Designing a minibinder for an Alteromonadaceae STAS/SEC14 domain-containing protein

The target was a STAS/SEC14 domain-containing protein from Alteromonadaceae.

Target sequence: MNGHILEATFYDYWDADIFESFISEVKVSLIRLRGQEWGSMTDLRQWDGGNHEFRFAAKAELNRLVAAGSSHAAYIIQDNSPYLELINDVAPTLSGYKRRLFTNKADAVKWLEESGFKLSLVSKEYDEQEK

Starting binder sequence: PSVARLVFIWKPLSPALRREGERLAAEVLSEEELRGLTPEQRRYVFVRALAYEGDAEVIRRAVARARARN

Co-folded model of the target and the binder:
């Protein structure tokens, strides 16, 4: 499988505007994937949650992302994260979409690689030469 | 908080994507409106033009939001 991993780290408290900005960048990244399946890795350890408008927008978007090829989603959380209910609400397990929680990045990467995806490391050579 | 550090990993638009975003935006915005945007504001608008396949309402809202951000 020649899948890519879309990597993000969330910081601070999210509203619908921050989510809209994030999802717009994701959609542009999907243009290059040409409908291929992709994995995601989202680090939530520094995230302070989101408001009602964020929750509504994120729920509405999940099905569209799955239809666009999101098949595996790893979320990295703190031990005893206070946001488990929120994560389960906006990113539940669905048919054809596997979602897993991890407490460290290495385990998330291992799972995504075992699932056939590759983590693209950000570097000058990658940004300039491999694109 | 900065967009590059606080939200997600992002890259500059490739030349091909920048041209396509500009083409989609130009179907909705006048040449004068486009010239009135800074390079950062144009990127903001082009990303959304690409993300939403040139939807006119999305593009007009993106211009308004880009200008409100300075």
């Amino acid at each position: 499988m020649n899948g890519h991993i879309l990597e993000a780290t969330f910081y601070d408290y999210w509203d619908a505007d921050i989510f809209e900005s994030f999802i717009s960048e994701v959609k542009v990244s999907l243009i290059r994937l040409r409908g291929q399946e992709w994995g995601s890795m989202t680090d939530l350890r520094q995230w302070d949650g989101g408001n009602h408008e964020f929750r509504f927008a994120a729920k509405a978007e999940l099905n569209r992302l799955v239809a666009a090829g999101s098949s595996h989603a790893a979320y990295i959380i703190q031990d005893n994260s206070p946001y488990l209910e929120l994560i389960n609400d906006v990113a539940p397990t669905l048919s054809g979409y596997k979602r897993r929680l991890f407490t460290n990045k290495a385990d998330a990467v291992k799972w995504l690689e075992e699932s056939g995806f590759k983590l693209s490391l950000v570097s000058k050579e990658y940004d300039e030469q491999e694109k | 908080p900065s967009v590059a550090r606080l939200v997600f990993i992002w890259k500059p638009l490739s030349p091909a994507l920048r041209r396509e975003g500009e083409r989609l935006a130009a179907e909705v915005l006048s040449e004068e409106e486009l010239r009135g945007l800074t390079p950062e504001q144009r990127r903001y608008v082009f990303v959304r033009a690409l993300a939403y396949e040139g939807d006119a309402e999305v593009i007009r809202r993106a211009v308004a939001r880009a200008r409100a951000r300075n």

Every structure, gain, loss and neutral result described here was computed rather than measured.

Round 1. With the binder mutations Ile9Arg and Val47Ser, predicted binding dropped sharply. Ile9, in a loop, had only grazed target Ala8, but Val47, on helix 3, had rested against target Ser24, Glu25 and Val28. The variant could not be placed reliably on the target. A small polar serine may have covered that helical surface poorly, though the new arginine could also have contributed. The starting design remained the parent sequence.

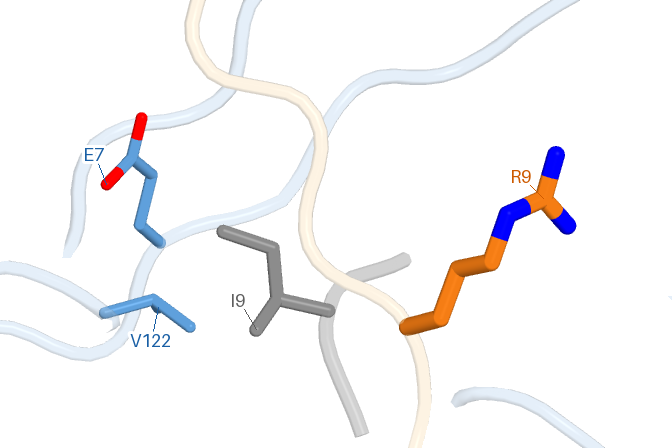
Ile9Arg overlaid on the parent's pose near target Glu7 and Val122, with the old side chain gray, the new one orange and target residues blue. Dashes in these pictures mark polar contacts in a single prediction; only those that persist from model to model count as bonds in the text.

Round 2. The binder bearing Ile9Val and Arg48Ala was predicted to engage the target far less tightly than the parent sequence did. Valine trimmed the loop residue beside target Ala8. On helix 3, Arg48 had formed a salt bridge with target Glu20, hydrogen-bonded to Ser21 and leaned on Ser24. No dependable complex emerged to explain why the pair fared badly in this background, and it was set aside.

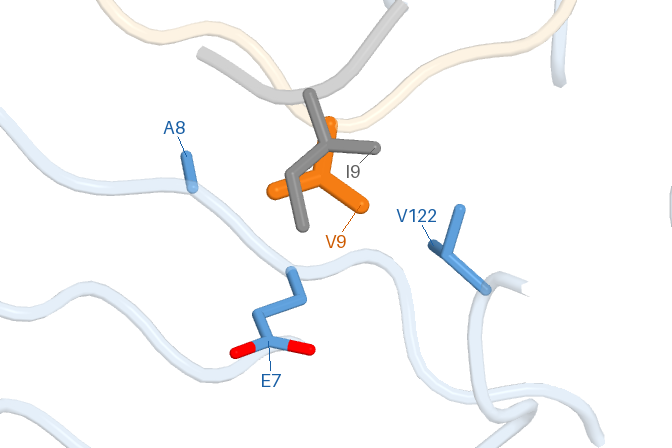
Ile9Val overlaid on the parent's pose, with target Glu7, Ala8 and Val122.

Round 3. The bottom line on Pro1Leu, Lys11Arg and Arg65Lys was essentially unaffected predicted binding. Binder position 1 made no lasting contact either way. In the loop, Arg11 still lay against target Tyr126 but lost the salt bridge to Asp127, while Lys65 on helix 4 preserved the bridge to target Asp17. The binder shifted, its Arg48 trading packing for a hydrogen bond at target Ser24 and its Tyr52 gaining one to target Glu20. These changes may have cancelled out, and the parent sequence stayed.

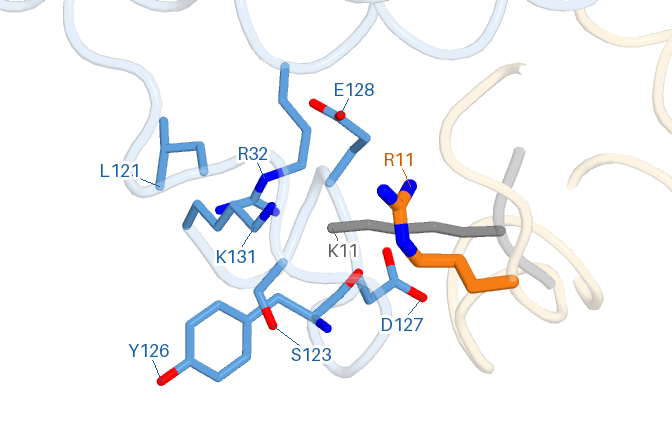
Lys11Arg, with target residues including Arg32, Tyr126 and Asp127.

Round 4. When Val47Asp and Leu50Lys were engineered into the binder, it became a much looser predicted partner. These helix 3 positions had shared target Val28, with Val47 also reaching target Ser24 and Glu25, and Leu50 reaching target Ile31. No convincing bound arrangement remained. Charges probably suited this partly greasy patch poorly, especially an aspartate beside target Glu25. Neither mutation was kept.

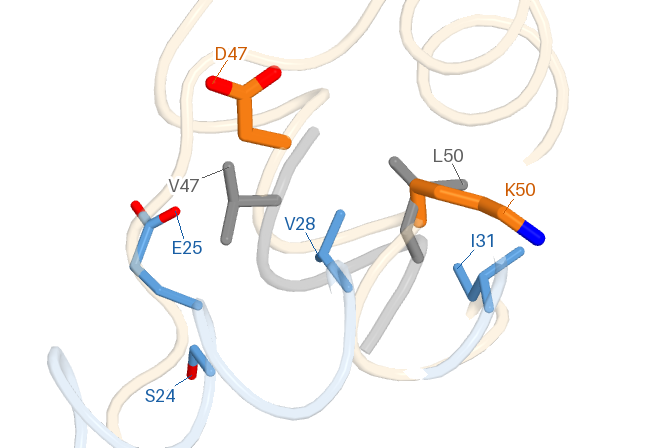
Val47Asp and Leu50Lys overlaid on the parent's pose, with target Ser24, Glu25, Val28 and Ile31.

Round 5. Given Val7Asp, Ile9Val and Lys11Met, predicted binding rose. Val7, on strand 1, and Ile9 had only brushed the target. In a shifted pose, Asp7 and Val9 made backbone-to-backbone hydrogen bonds with target Thr9 and Glu7, respectively. Binder Arg5 paired likewise with target Tyr11 and added hydrogen bonds to Tyr13 and Trp14. Where Lys11 had met target Tyr126 and Asp127, the uncharged Met11 settled against target Ser29 and Arg32. Pairing along the target's strand plausibly drove the gain, although no single mutation could be credited. All three entered the parent sequence.

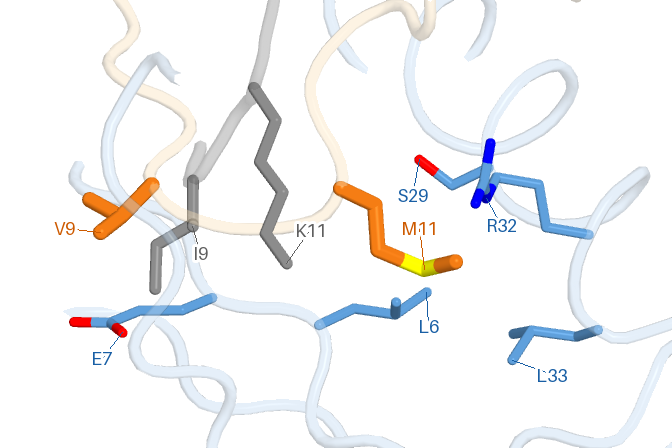
Lys11Met and Ile9Val, with the old binder overlaid on the new pose near target Glu7, Ser29 and Arg32.

Round 6. The binder carrying Phe8Val and Leu13Met was expected to hold the target less tightly than the parent sequence did. Phe8, on strand 1, had nestled among target Ala8, Phe22, Glu25 and Val26, whereas valine only skimmed that area. Loop residue 13 lost its faint contacts with target Val28 and Tyr126. Nearby contacts rearranged, with binder Asp7 gaining a hydrogen bond to target Tyr11 and binder Arg5 losing those to target Tyr13 and Trp14. Valine probably underfilled the ring's space, though it was not tested alone. The pair was discarded.

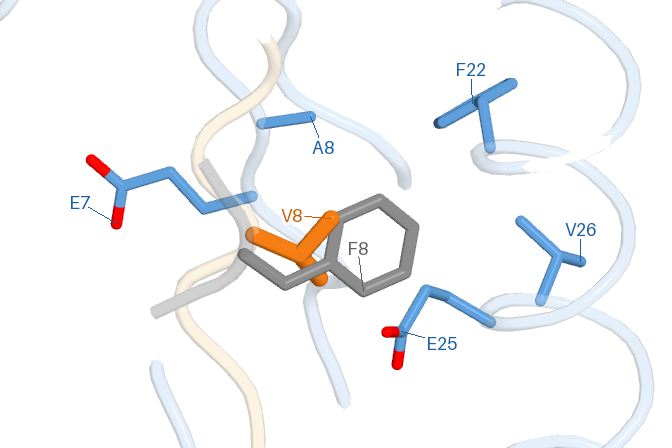
Phe8Val, with target Glu7, Ala8, Phe22, Glu25 and Val26.

Round 7. For Arg5Tyr, Asp7Leu and Arg43His, the verdict was much poorer predicted binding. Arg5 and Asp7 had paired strand 1 with target Tyr11 and Thr9, and Arg43 on helix 3 had formed a salt bridge with target Glu25. The variant found no trustworthy pose. A shorter, mostly neutral histidine would struggle to keep that bridge, and the strand mutations may have disturbed the pairing. The parent sequence stood.

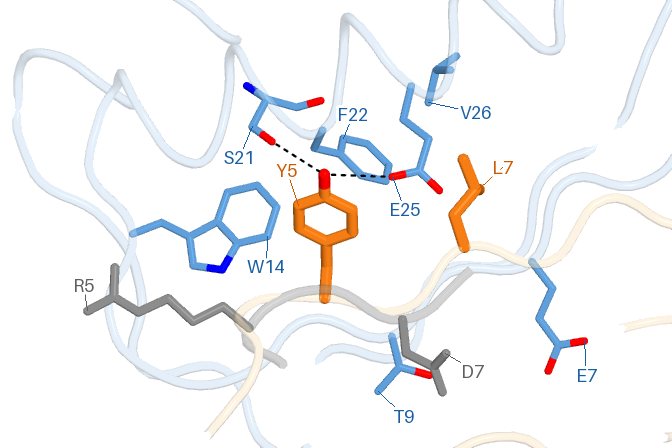
Arg5Tyr and Asp7Leu, with target residues including Thr9, Trp14 and Phe22.

Round 8. Once Trp10Phe and Arg48Ala were built in, the target was predicted to find the binder a far tighter partner. Trp10, in the loop, had contacted target Leu6, Glu7, Ser29 and Ser120 and hydrogen-bonded to the Glu7 backbone. Phe10 only grazed target Glu25, Val122 and Ser123. Ala48 gave up arginine's links to target Glu20 and Ser21 and scarcely reached Ser24. As the pose shifted, binder Ala4 gained packing against target Trp14 and Ile18, and binder Arg5 against target Tyr11, while some other contacts disappeared. The local losses did not explain the gain, but smaller side chains may have let the binder seat better. Both mutations were carried forward, so the parent sequence now included the very pair that had fared badly in round 2.

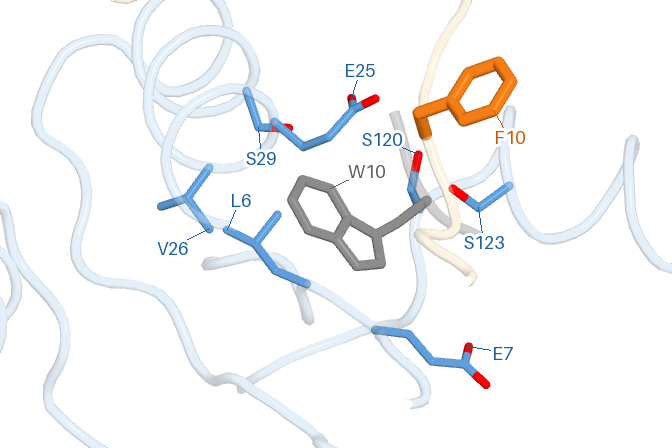
Trp10Phe, with target residues including Leu6, Glu7, Glu25 and Ser123.

Round 9. With Phe8Met, Phe10Ile and Arg65Lys, computed binding fell steeply. Met8 kept the ring's packing partners and added a backbone hydrogen bond to target Lys124, and Ile10 rested on target Glu25. Lys65 retained a salt bridge to target Glu20 but lost arginine's bridge to Asp17 and its packing there and on Ser21. Binder Arg5 and Pro12 also lost hydrogen bonds to target Trp14 and Arg32, respectively. These scattered losses may have added up, though they did not clearly explain so large a drop. Nothing was adopted.

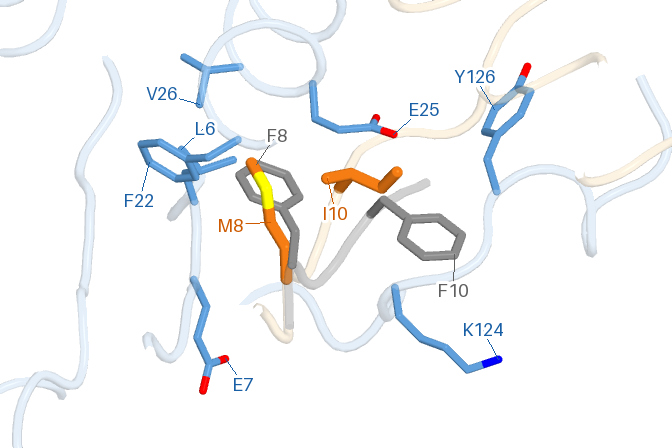
Phe8Met and Phe10Ile, with target residues including Phe22, Glu25 and Lys124.

Round 10. The binder bearing Met11Ala and Val28Pro was modelled as gripping the target far more weakly than the parent sequence did. Met11 had lain against target Arg32 and Val122, which alanine would have trouble reaching. Binder Val28 had made no steady target contact, but it sat in helix 1, where proline could have disrupted the fold. No reliable complex was available to separate these explanations, and the parent sequence was retained.

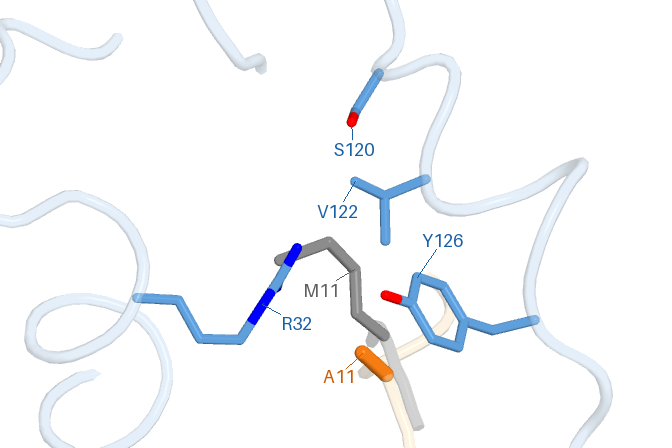
Met11Ala, with target Arg32, Ser120, Val122 and Tyr126.

Round 11. The upshot of Asp7Lys, Phe10Glu and Met11Val was much weaker predicted binding. Asp7 had paired with target Thr9 and both hydrogen-bonded to and leaned on Tyr11. Phe10 had sat near target Glu25, and Met11 against target Arg32 and Val122. The variant's placement was uncertain. Reversing a charge, bringing two acids together and shortening the methionine were all plausible costs. None of the mutations was kept.

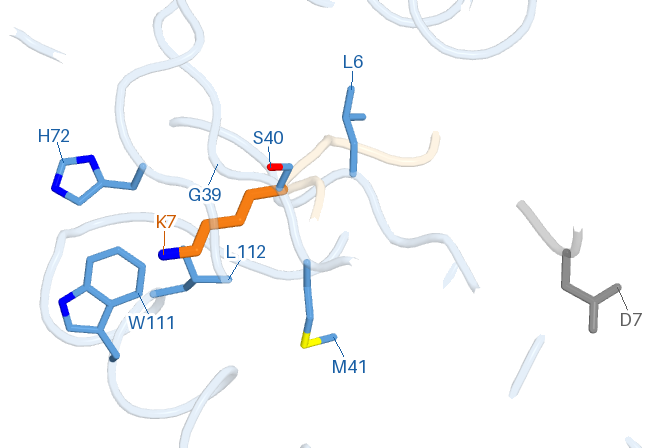
Asp7Lys overlaid on the parent's pose, with target residues including Leu6, Met41 and His72.

Round 12. Introducing Asp7Thr, Tyr52Gln and Arg61Tyr made the binder a far looser partner in the prediction. Tyr52 on helix 3 had covered target Glu20 and Ser24, and Arg61 on helix 4 had formed a salt bridge with that same glutamate. No credible pose was found. Removing both an aromatic surface and a positive charge around target Glu20 may have hurt, as may altering Asp7 beside target Tyr11. The parent sequence was unchanged.

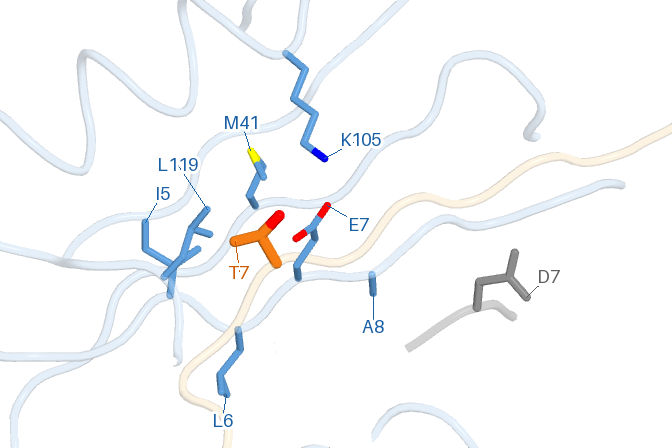
Asp7Thr overlaid on the parent's pose, with target residues including Leu6, Glu7 and Ala8.

Round 13. Given Phe10Ile, Ala48Phe and Ala51Arg, modelled binding dropped a long way. Phe10 had touched the target only lightly. On helix 3, Ala48 had brushed target Ser24, while Ala51 had fitted against target Ser24 and Lys27. The variant had no well-defined bound position. Bulky replacements might have wedged the helices apart, and Arg51 might have been repelled by target Lys27. All three were left behind.

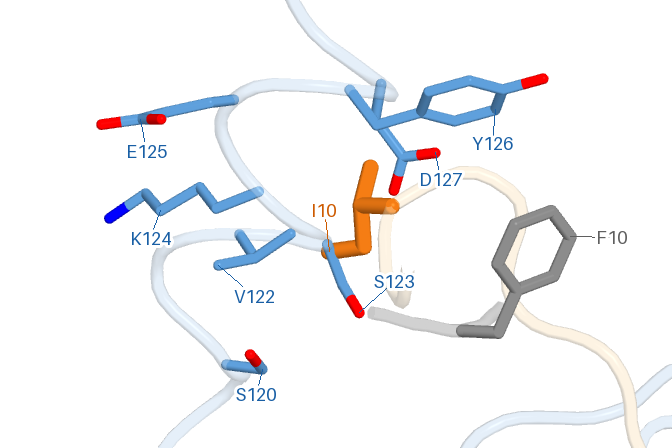
Phe10Ile overlaid on the parent's pose, with target residues including Val122, Ser123 and Lys124.

Round 14. The binder with Leu6Thr, Val9His and Val58Asn was predicted to engage much less tightly than the parent sequence did. Leu6, on strand 1, had tucked among target Phe10, Trp14, Ser21 and Phe22. Val9 had paired with target Glu7 and touched Ser123, and Val58 on helix 4 had met target Glu20. No dependable complex resulted. Each replacement was more polar, and threonine seemed a particularly poor match for the aromatic cluster, though its effect was not isolated. The parent sequence stayed.

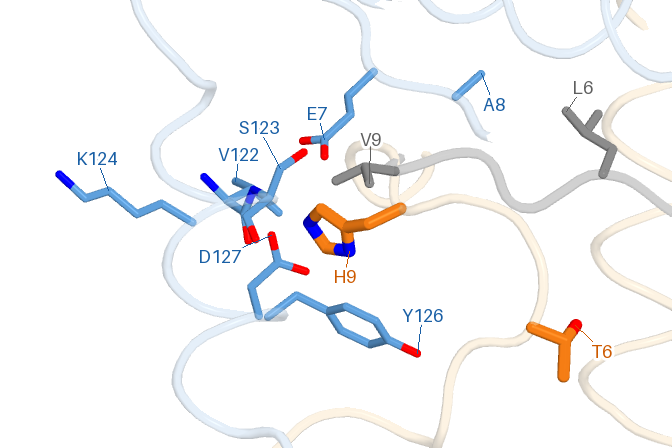
Leu6Thr and Val9His overlaid on the parent's pose, with target residues including Glu7, Ala8 and Ser123.

Round 15. The bottom line on Leu6Pro, Ala48Leu and Arg69Ala was far poorer computed binding. The variant could not be positioned with confidence. Proline lacks a backbone amide hydrogen and fits strands badly, so it probably distorted strand 1 while removing leucine's packing in the target's aromatic cluster. Leu48 may also have crowded target Ser24. Arg69, on helix 4, had no persistent contact to lose. The mutations were dropped.

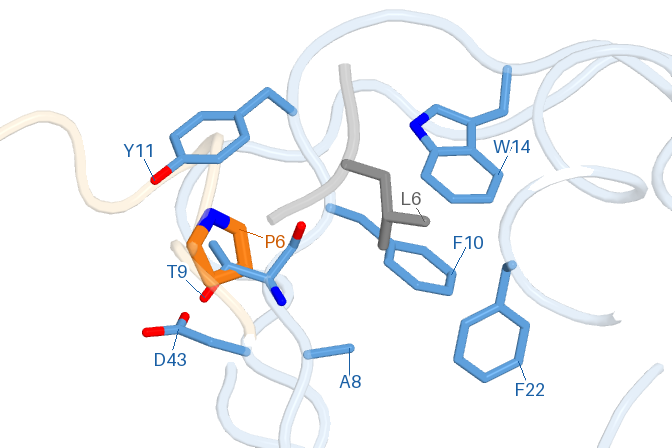
Leu6Pro overlaid on the parent's pose, with target residues including Phe10, Trp14 and Phe22.

Round 16. With Val9Thr, Arg61Glu and Arg69Gln engineered in, the target was expected to find the binder a much looser partner. Arg61 had offered a positive charge to target Glu20, so glutamate likely turned attraction into repulsion. Threonine preserved Val9's branched shape but added polarity beside target Glu7 and Ser123, while Arg69 had not steadily engaged the target. Without a reliable pose, the cause remained uncertain. The parent sequence stood.

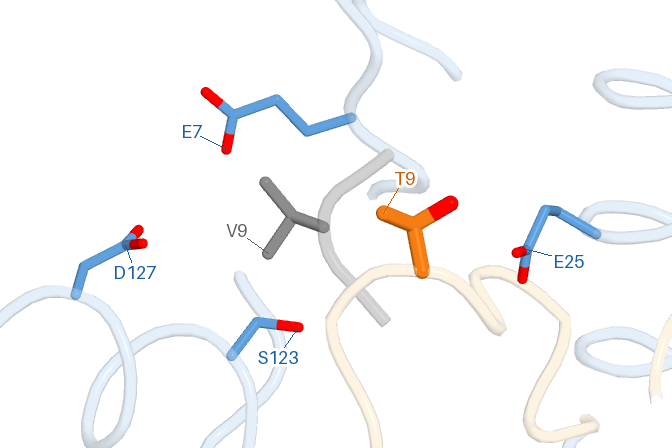
Val9Thr overlaid on the parent's pose, with target Glu7, Glu25, Ser123 and Asp127.

Round 17. With Phe8Arg, Val28Pro and Ala56Pro, predicted binding fell heavily. Arginine put a charge where Phe8 had occupied the largely nonpolar site around target Ala8, Phe22 and Val26. Binder positions 28 and 56 had made no stable target contacts, but prolines there could have bent helices 1 and 4. No convincing complex emerged, and damage to either the interface or the fold could have been responsible. The variant was set aside.

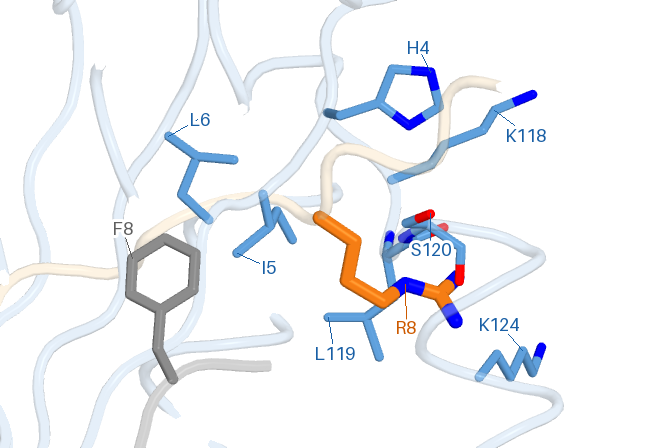
Phe8Arg overlaid on the parent's pose, with target residues including Ile5, Leu6 and Leu119.

Round 18. The binder bearing Phe8Arg, Met11Ala and Pro12Gly was computed to hold the target far less tightly than the parent sequence did. It took a different pose, in which neither Arg8 nor Ala11 made lasting contact. Pro12 had rested on target Val122 and hydrogen-bonded through its backbone to target Arg32, which Gly12 merely grazed. Losing the aromatic anchor while trimming and loosening the loop probably undid this part of the interface. These mutations were not kept.

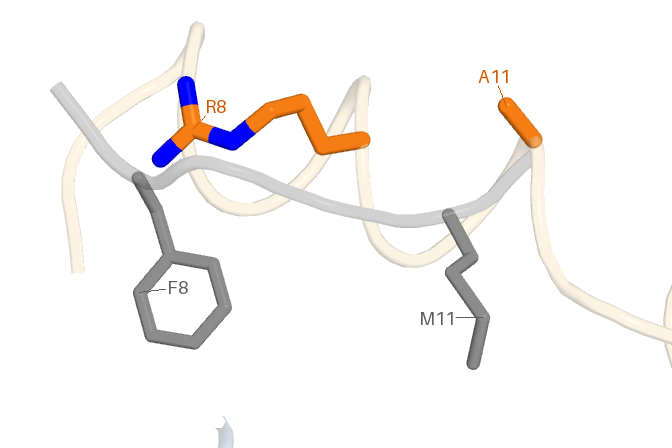
Phe8Arg and Met11Ala, with the old binder overlaid on the new pose and no target residue close enough to draw.

The best design overall came from round 8. It carried Val7Asp, Ile9Val, Trp10Phe, Lys11Met and Arg48Ala, had a confidently modelled interface, and was predicted to bind far better than the starting binder.

Final binder sequence: PSVARLDFVFMPLSPALRREGERLAAEVLSEEELRGLTPEQRRYVFVAALAYEGDAEVIRRAVARARARN

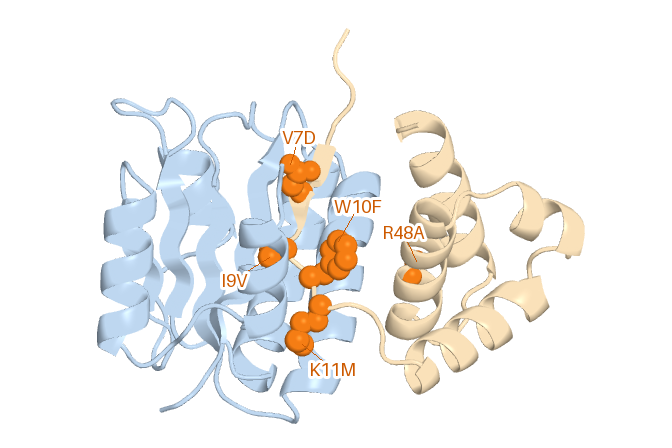
The final complex, with the target pale blue, the binder pale orange and side chains that differ from the start as orange spheres.

So what did this target want? The predictions favored a binder that paired its backbone at positions 5, 7 and 9 with target Tyr11, Thr9 and Glu7, using arginine, aspartate and valine in the best design. Between them sat two hydrophobic anchors: Leu6 against target Phe10, Trp14 and Phe22, and Phe8 against target Ala8, Phe22, Glu25 and Val26. The favored loop combined phenylalanine at 10 with Met11 and Pro12, the last two meeting target Arg32 and Val122.

Along the target's helix, the predictions favored nonpolar side chains at binder positions 47 and 50, facing target Val28, and small ones at 48 and 51, near target Ser24. Binder Tyr52 and Val58 covered target Glu20. Arginines answered the acidic surface, with binder Arg43 meeting target Glu25, Arg61 meeting target Glu20, and Arg65 meeting target Asp17 and Glu20.

The predictions disfavored variants with polar or charged replacements at binder positions 6, 8, 47 and 50, a lost ring at 8, bulky substitutes for the alanines at 48 and 51, lost positive charge at 43 or 61, or new prolines within strands and helices. Because mutations always came in groups, these preferences were inferred from combinations, and a pair disfavored in one background could still belong to the best design in another.